# A nanobody against sirohydrochlorin cobaltochelatase

The target was sirohydrochlorin cobaltochelatase from Oceanospirillales.

Target sequence: MSYALILLAHGSSDPNWRAPFEHFAQALTERLSTPLRLAYMELSEPSLESTVAELAAAGIERAEVLPLFFAAGRHLRRDVPGQIDALTAAHPGLELTLLSPVGEHPAFVEALAAVVAEQAGESARS

Starting nanobody, numbered sequentially like the target: EVQLVESGGGVVQPGGSLRLSCAASGFTFSDYAMHWVRQAPGKGPEWVSSINQDGNYILYADSVKGRFTISRDNSKNTLYLQMNSLRPEDTALYYCARTKRKAGYGVTYGNYLVYSSQGTLVTVSS

A model of the two together, with the target as the first chain:
Amino acid sequence: MSYALILLAHGSSDPNWRAPFEHFAQALTERLSTPLRLAYMELSEPSLESTVAELAAAGIERAEVLPLFFAAGRHLRRDVPGQIDALTAAHPGLELTLLSPVGEHPAFVEALAAVVAEQAGESARS
Amino acid sequence: EVQLVESGGGVVQPGGSLRLSCAASGFTFSDYAMHWVRQAPGKGPEWVSSINQDGNYILYADSVKGRFTISRDNSKNTLYLQMNSLRPEDTALYYCARTKRKAGYGVTYGNYLVYSSQGTLVTVSS
């Protein structure tokens, strides 16, 4: 069964917004064999809508959407699931699984803890 | 127990208008994105339009953009489709639909639309 992973970022009207996410996606592509696409939920290209349409046209049967969110406010808690639901109706034959935001994953918390420990722990040696 | 009941179909001349309604019961309507699907005689189902839970994300098939308007009233558990500038190729049985599961994170979407068995017939002929 054909598969793709979509990294979903929040969009912005700022034209420089994409560069950090593009660098992140490139770093993941270099470390992993998983087919990856980066998309934005609004305001930036490529959109989630166009990315899903391209996958469907290519005959992909399953895709997972990983939101690159640290936390989800009310907007993200309702709008992302609603958008995914609407998009899958437009593309029969493609299943989309909406994963929990990356910031909620235990491995992300461990990475953050390591960063904090480096900053805090070194000051105690004086 | 889940019920979707369409109404508002009829016979109109080309260029005419109709407004379809879909009354929902047996589930929490405001938790689901909703969809319109049509089936012309002798053809497979064709997706027409989708609207998310809050009505702030809307999609249309290219064949109906600019002519059809989807809307919802969550206080009345009702979905609408305003159809203007109707053409003979819009002749079809129209169904409203929802996904099998409510929208959320950790959910797989697609392949699981729930339809009524009846629909409402729209005939466009001169």
């Amino acid at each position: 069964m054909s598969y793709a992973l979509i990294l979903l970022a929040h969009g912005s009207s700022d034209p420089n917004w994409r560069a950090p996410f593009e660098h992140f996606a490139q770093a993941l592509t270099e470390r992993l064999s998983t087919p990856l696409r980066l998309a934005y939920m609004e305001l930036s290209e490529p959109s989630l809508e166009s990315t899903v349409a391209e996958l469907a046209a290519a005959g992909i049967e399953r895709a997972e959407v990983l939101p690159l969110f640290f936390a989800a406010g009310r907007h993200l808690r309702r709008d992302v699931p609603g958008q995914i639901d609407a998009l899958t109706a437009a593309h029969p034959g493609l299943e989309l699984t909406l994963l929990s935001p990356v910031g909620e994953h235990p491995a992300f918390v461990e990475a953050l803890a390591a960063v904090v420990a480096e900053q805090a722990g070194e000051s105690a040696r004086s | 127990e889940v019920q979707l009941v369409e109404s508002g179909g009829g016979v109109v001349q080309p260029g005419g208008s109709l407004r379809l309604s879909c009354a929902a019961s047996g589930f929490t309507f405001s938790d689901y994105a909703m969809h319109w699907v049509r089936q012309a005689p002798g053809k497979g189902p064709e997706w027409v339009s989708s609207i998310n839970q809050d009505g702030n994300y809307i999609l249309y098939a290219d064949s109906v953009k600019g002519r059809f308007t989807i809307s919802r009233d969550n206080s009345k558990n009702t979905l609408y489709l305003q159809m203007n500038s109707l053409r003979p190729e819009d002749t079809a049985l129209y169904y409203c639909a929802r996904t099998k599961r409510k929208a959320g994170y950790g959910v797989t979407y697609g392949n699981y639309l729930v339809y009524s068995s009846q629909g409402t017939l729209v005939t466009v002929s001169s």

Every structure and outcome described here was a computed prediction about the interface, and none was measured in an experiment.

## Side chains on and beside the target helix

Trial 1 made the swap A33K in the starting binder, whose A33 rested against D85 in the target helix. The variant came out far behind in the prediction. It could not be placed on the target with confidence, so no new contacts could be assigned. Lysine can pair with aspartate, but a site that held only a methyl group probably lacked room for it.

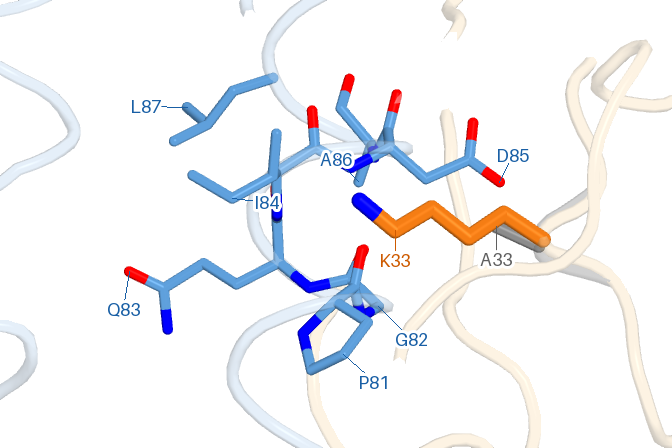
A33K laid onto the earlier pose near target G82, D85 and A86, with the old side chain gray, the new one orange and target residues blue. Dashes in these pictures mark polar contacts in a single prediction; the text counts only contacts that most of the models share.

In trial 2, Y57M replaced a binder tyrosine that lay against target Q83 and A86. The prediction put it behind the current lead, still the starting design. No reliable pose emerged. Methionine is hydrophobic, but its flexible chain may have covered the helix less well than a flat ring.

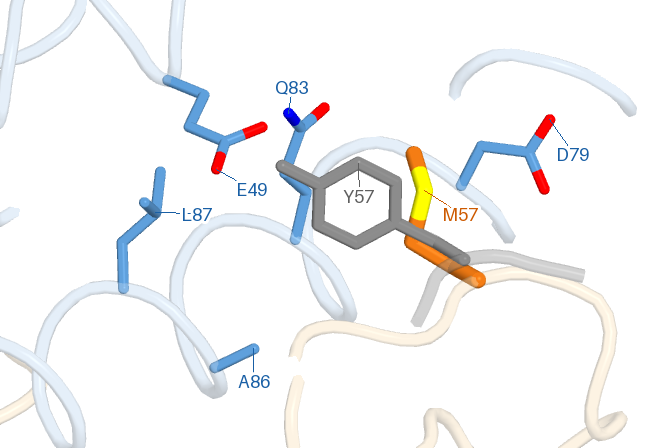
Y57M with target E49, Q83, A86 and L87.

Trial 3 tested Y105G in the binder's CDR3 loop. The tyrosine touched target P67, R77, V80, P81, L98 and P101, and hydrogen-bonded to the backbone of L76. This design fell far behind, with no dependable placement. Removing the whole side chain probably took away an anchor between the target's helix and its neighboring strand.

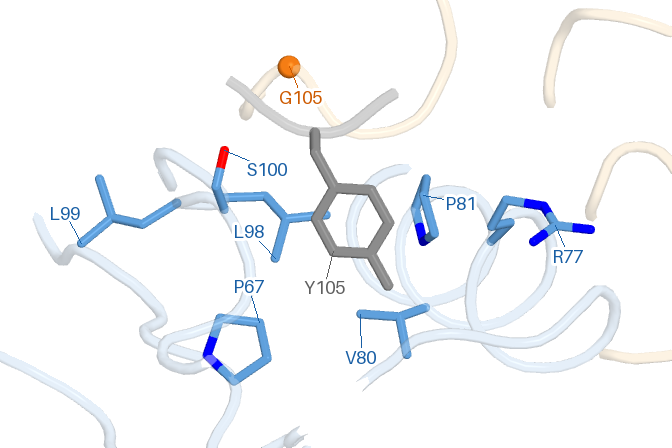
Y105G laid onto the earlier pose among target P67, R77, V80, P81 and L98.

Trial 4 returned to the binder ring over target Q83 and A86 with Y57L. It finished far behind the current lead, and its pose was uncertain. As with methionine, hydrophobic character alone seemed insufficient, perhaps because leucine lacked the ring's reach and shape.

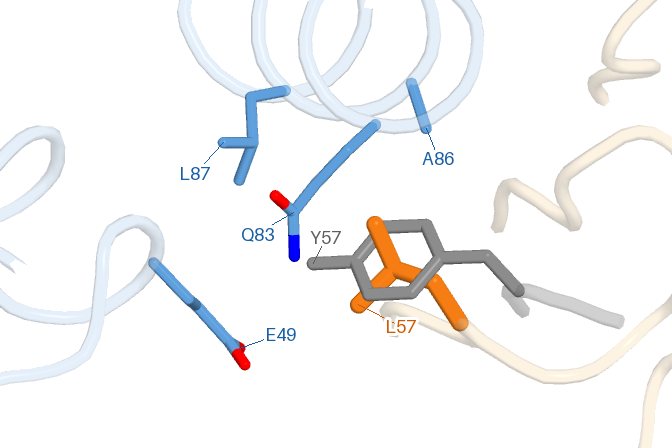
Y57L beside target E49, Q83, A86 and L87.

The swap in trial 5 was H35I, at a binder histidine touching target A89. The two designs came out about level, and the swap was not kept. Isoleucine still touched A89, while binder Q53 gained a hydrogen bond to the backbone of target R78. Either side chain apparently sufficed for the contact with alanine.

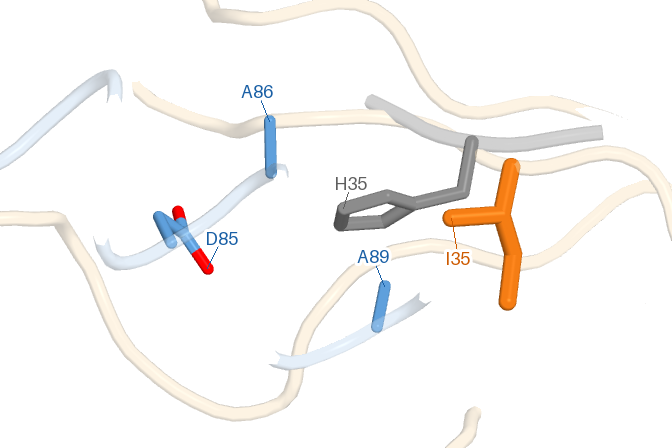
H35I facing target D85, A86 and A89.

With Y57S, trial 6 put a small polar residue where the binder tyrosine had covered target Q83 and A86. The prediction left it far behind and gave no trustworthy pose. Serine retained a hydroxyl but was probably too short to reach the surface under the ring.

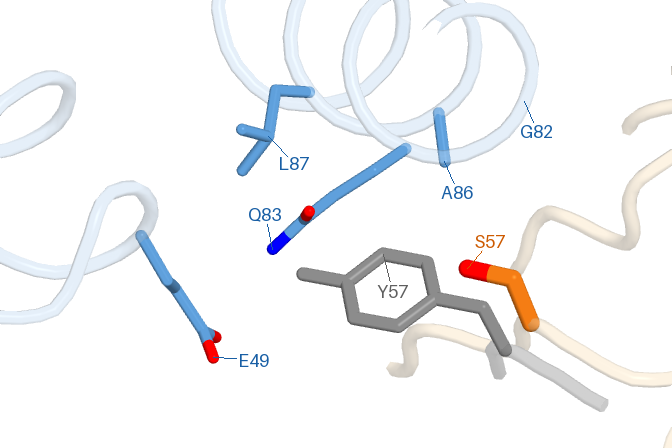
Y57S near target E49, Q83, A86 and L87.

## In and around CDR2 and CDR3

Trial 7 combined Y105L and T108L. Binder Y105 sat among target residues including R77, P81 and L98, while binder T108 touched target E95 and hydrogen-bonded to T97. The pair came out behind, without a well-defined complex. Losing the aromatic ring, the threonine hydroxyl or both could have been responsible.

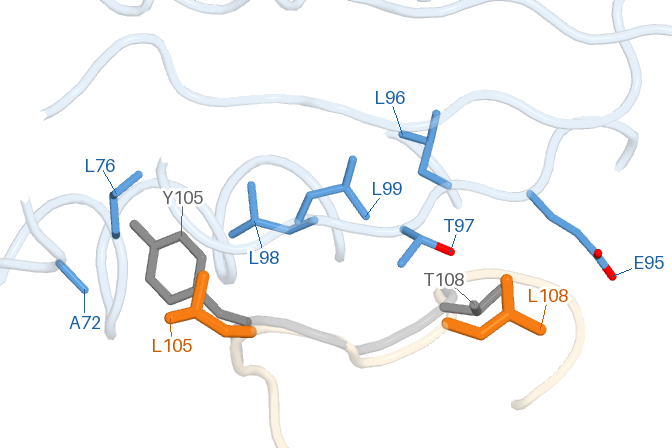
Y105L and T108L with target L76, E95, T97 and L98.

Trial 8 paired S50W with N111H. Binder S50 lay against target A86, and binder N111 only grazed target G93. This variant trailed the current lead, and its contacts could not be assigned reliably. Tryptophan may have crowded the helix, although its effect was not separated from the histidine's.

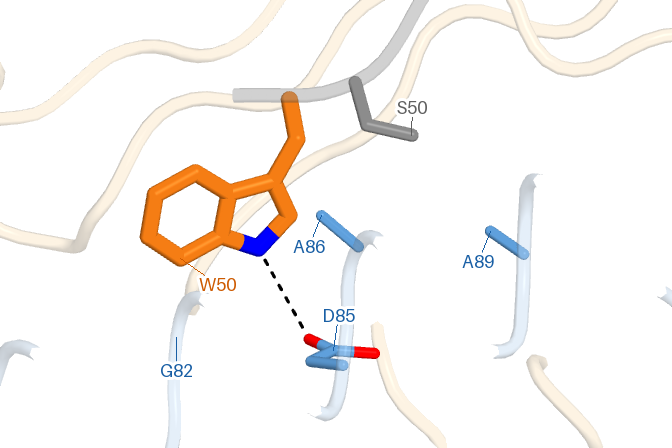
S50W opposite target G82, D85, A86 and A89.

In trial 9, S50I changed the same binder serine on target A86, and G106V replaced a glycine whose backbone hydrogen-bonded to that of target L98. Together they landed far behind in the prediction. No convincing pose was found. Valine might have distorted the backbone pairing, or isoleucine might have been too bulky against the helix.

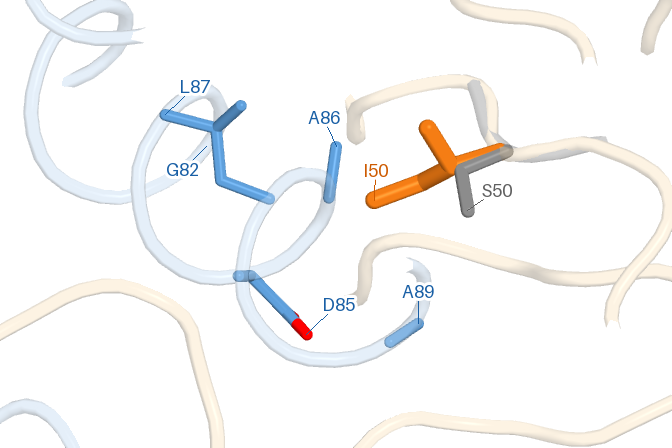
S50I laid onto the earlier pose near target D85, A86 and A89.

Trial 10 introduced N56G and A103W. Binder N56 had marginal contact with target D79, and binder A103 rested on target P81. The result was far behind the current lead, with the binder's position unresolved. A large indole may not have fitted beside P81, though added flexibility from the glycine could also have mattered.

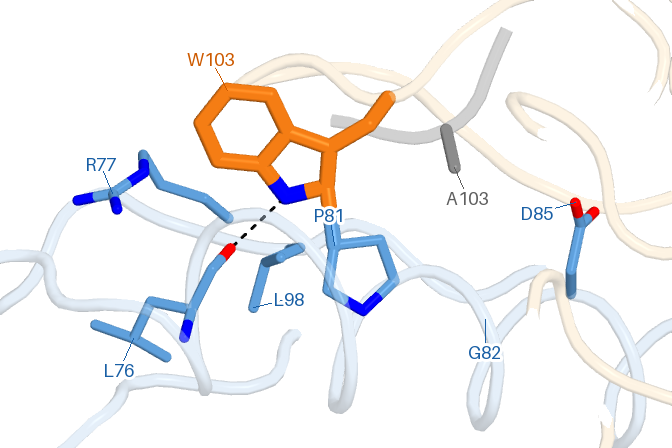
A103W with target R77, P81, D85 and L98.

N52Y and T99N made up trial 11. Binder N52 sat against target G82, while binder T99 touched and hydrogen-bonded to target D85. The design came out far behind and had no credible pose. Glycine lets a partner approach a helix closely, so tyrosine may have been too large there, but a disturbed D85 contact was also plausible.

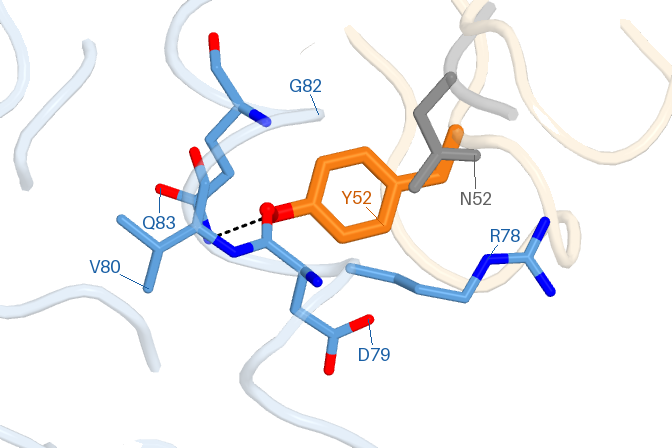
N52Y beside target R78, D79, G82 and Q83.

Trial 12 made the swap L59D at a binder leucine touching target E49, A86 and L87. It dropped far behind in the prediction, leaving no contacts that could be trusted. Aspartate probably gave up hydrophobic packing while bringing a negative charge close to E49.

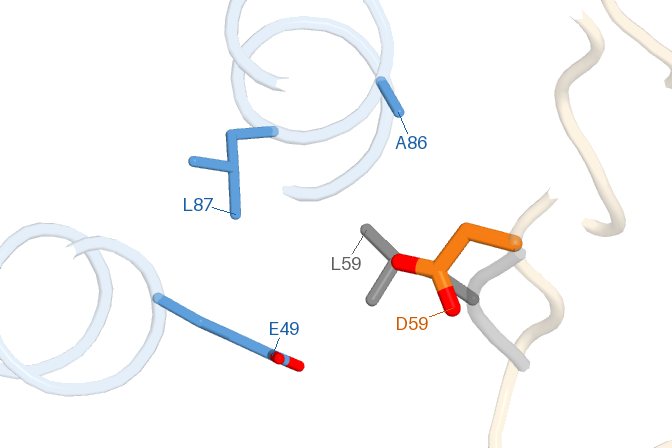
L59D facing target E49, A86 and L87.

Trial 13 tried A103P at the binder alanine on target P81. This variant came out ahead and became the current lead. Proline kept the P81 contact and added target D85, and binder Q53 settled against target R78. The compact ring may have filled a little more space while steadying CDR3 in a suitable shape.

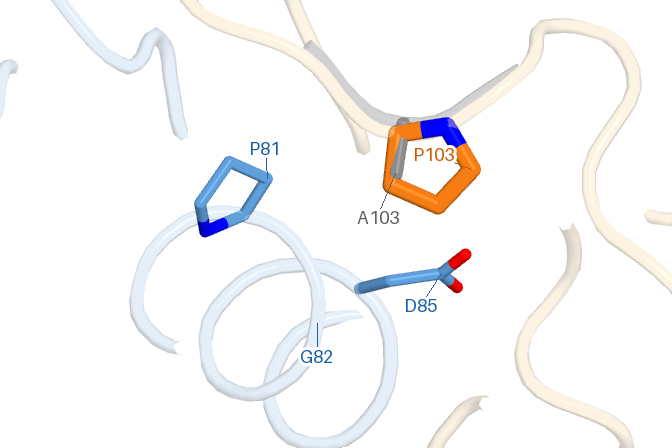
A103P with target P81, G82 and D85.

Trial 14 added Q53N and Y112E to the design carrying A103P. Binder Q53 lay against target R78, whereas binder Y112 had no consistent target contact. The prediction placed the pair ahead, and both swaps were carried forward. Binder N53 only brushed target R78 and G82, and E112 likewise found no steady partner. Binder A33 gained a backbone hydrogen bond to target D85 and contact with A86. Binder H35 also reached A86, but lost the packing and hydrogen bond it had by then formed with D85. These shifts did not clearly explain the gain, and neither swap could be credited alone.

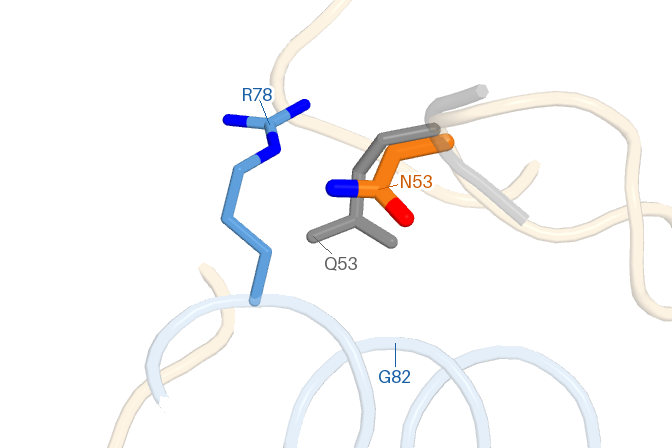
Q53N near target R78 and G82.

## CDR3 along the target strand

Trial 15 combined G106L and G110P. Binder G106 paired with the backbone of target L98, and binder G110 lightly touched target T88 and E95. The variant fell far behind the current lead and could not be confidently positioned. Glycine allows backbone angles that other residues resist, so either swap may have pulled the loop away from the strand.

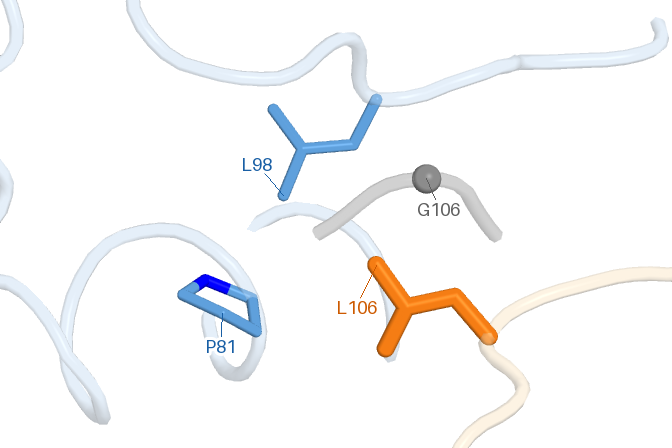
G106L laid onto the earlier pose beside target P81 and L98.

In trial 16, Y105F removed the hydroxyl that hydrogen-bonded to the backbone of target L76. In the current lead, this binder tyrosine touched target P67, A72, R77, V80, P81, L98, S100 and P101. Phenylalanine came out ahead in the prediction and was kept. Its ring lay against target A72, L76, R77, L98, S100 and P101. Binder H35 regained its packing and hydrogen bond with target D85 and left A86. Binder A33 picked up target G82 while losing A86 and its backbone bond to D85. Given the earlier glycine result, the site seemed to favor the ring itself, and the hydroxyl's bond may not have repaid the cost of burying a polar group.

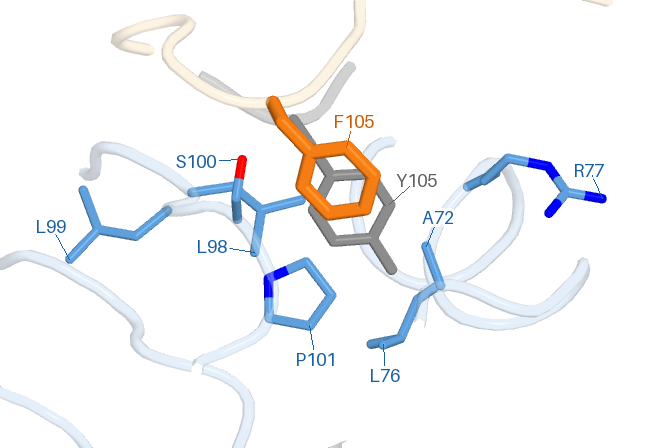
Y105F among target A72, L76, R77, L98, S100 and P101.

Trial 17 tested Y109K. The binder tyrosine covered target P81, I84, D85 and T88, and its backbone paired with target L96. Lysine finished behind the current lead. It kept the backbone bond and the I84 contact and formed a salt bridge with D85, but no longer packed against P81 or T88. Binder P103 and N111 gained contacts with target P81 and P92, respectively. Meanwhile, binder D31 lost a salt bridge to target R78, binder A33 left target G82, and binder H35 lost its hydrogen bond to target D85. The new charge pair apparently could not make up for these losses and the missing ring.

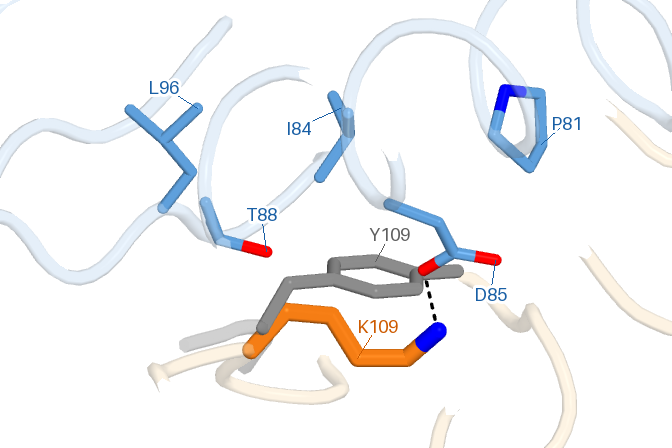
Y109K with target P81, I84, D85, T88 and L96.

## CDR2 beside target E49

Trial 18 made the swap Y57F. In the current lead, binder Y57 lay against target Q83, A86 and L87 and hydrogen-bonded to target E49. The variant came out behind in the prediction. Phenylalanine kept that packing but lost the E49 bond, and binder A33 lost contact with target G82. Unlike the hydroxyl at binder position 105, this one appeared useful, probably because it had a carboxylate as its partner.

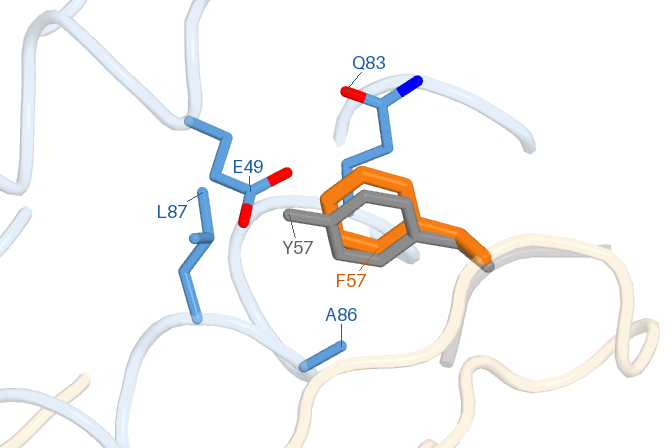
Y57F beside target E49, Q83, A86 and L87.

## The whole interface

The best design was the one from trial 16, carrying Q53N, A103P, Y105F and Y112E. It came out far ahead of the start, with a confidently predicted interface.

Final sequence: EVQLVESGGGVVQPGGSLRLSCAASGFTFSDYAMHWVRQAPGKGPEWVSSINNDGNYILYADSVKGRFTISRDNSKNTLYLQMNSLRPEDTALYYCARTKRKPGFGVTYGNELVYSSQGTLVTVSS

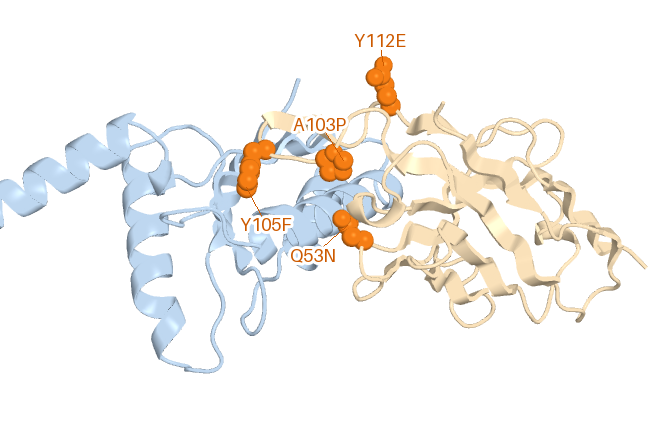
The final complex, with the target pale blue, the binder pale orange and the Q53N, A103P, Y105F and Y112E side chains as orange spheres.

The predictions favored a binder that covered the target helix from R78 to A90 and ran CDR3 along the adjacent strand. Binder G106 and V107 paired with the backbone of target L98, and binder Y109 with that of L96. Among the polar contacts, binder D31 and D54 formed salt bridges with target R78, binder H35 hydrogen-bonded to target D85, and binder T108 to target T97.

The favored binder side chains were phenylalanine at 105 between helix and strand, tyrosine at 57 for both its ring and its hydroxyl, and tyrosine over lysine at 109. Proline was preferred to alanine at 103, while position 35 tolerated isoleucine in the starting design. N53 and E112 were supported only as a pair.

The predictions argued against lysine at binder position 33, aspartate in place of the hydrophobic L59, and stripping the aromatic rings. They also disfavored designs with bulkier residues at binder positions 50 and 52, tryptophan at 103, or replacements for G106 and G110, although each of those swaps was tested only alongside another.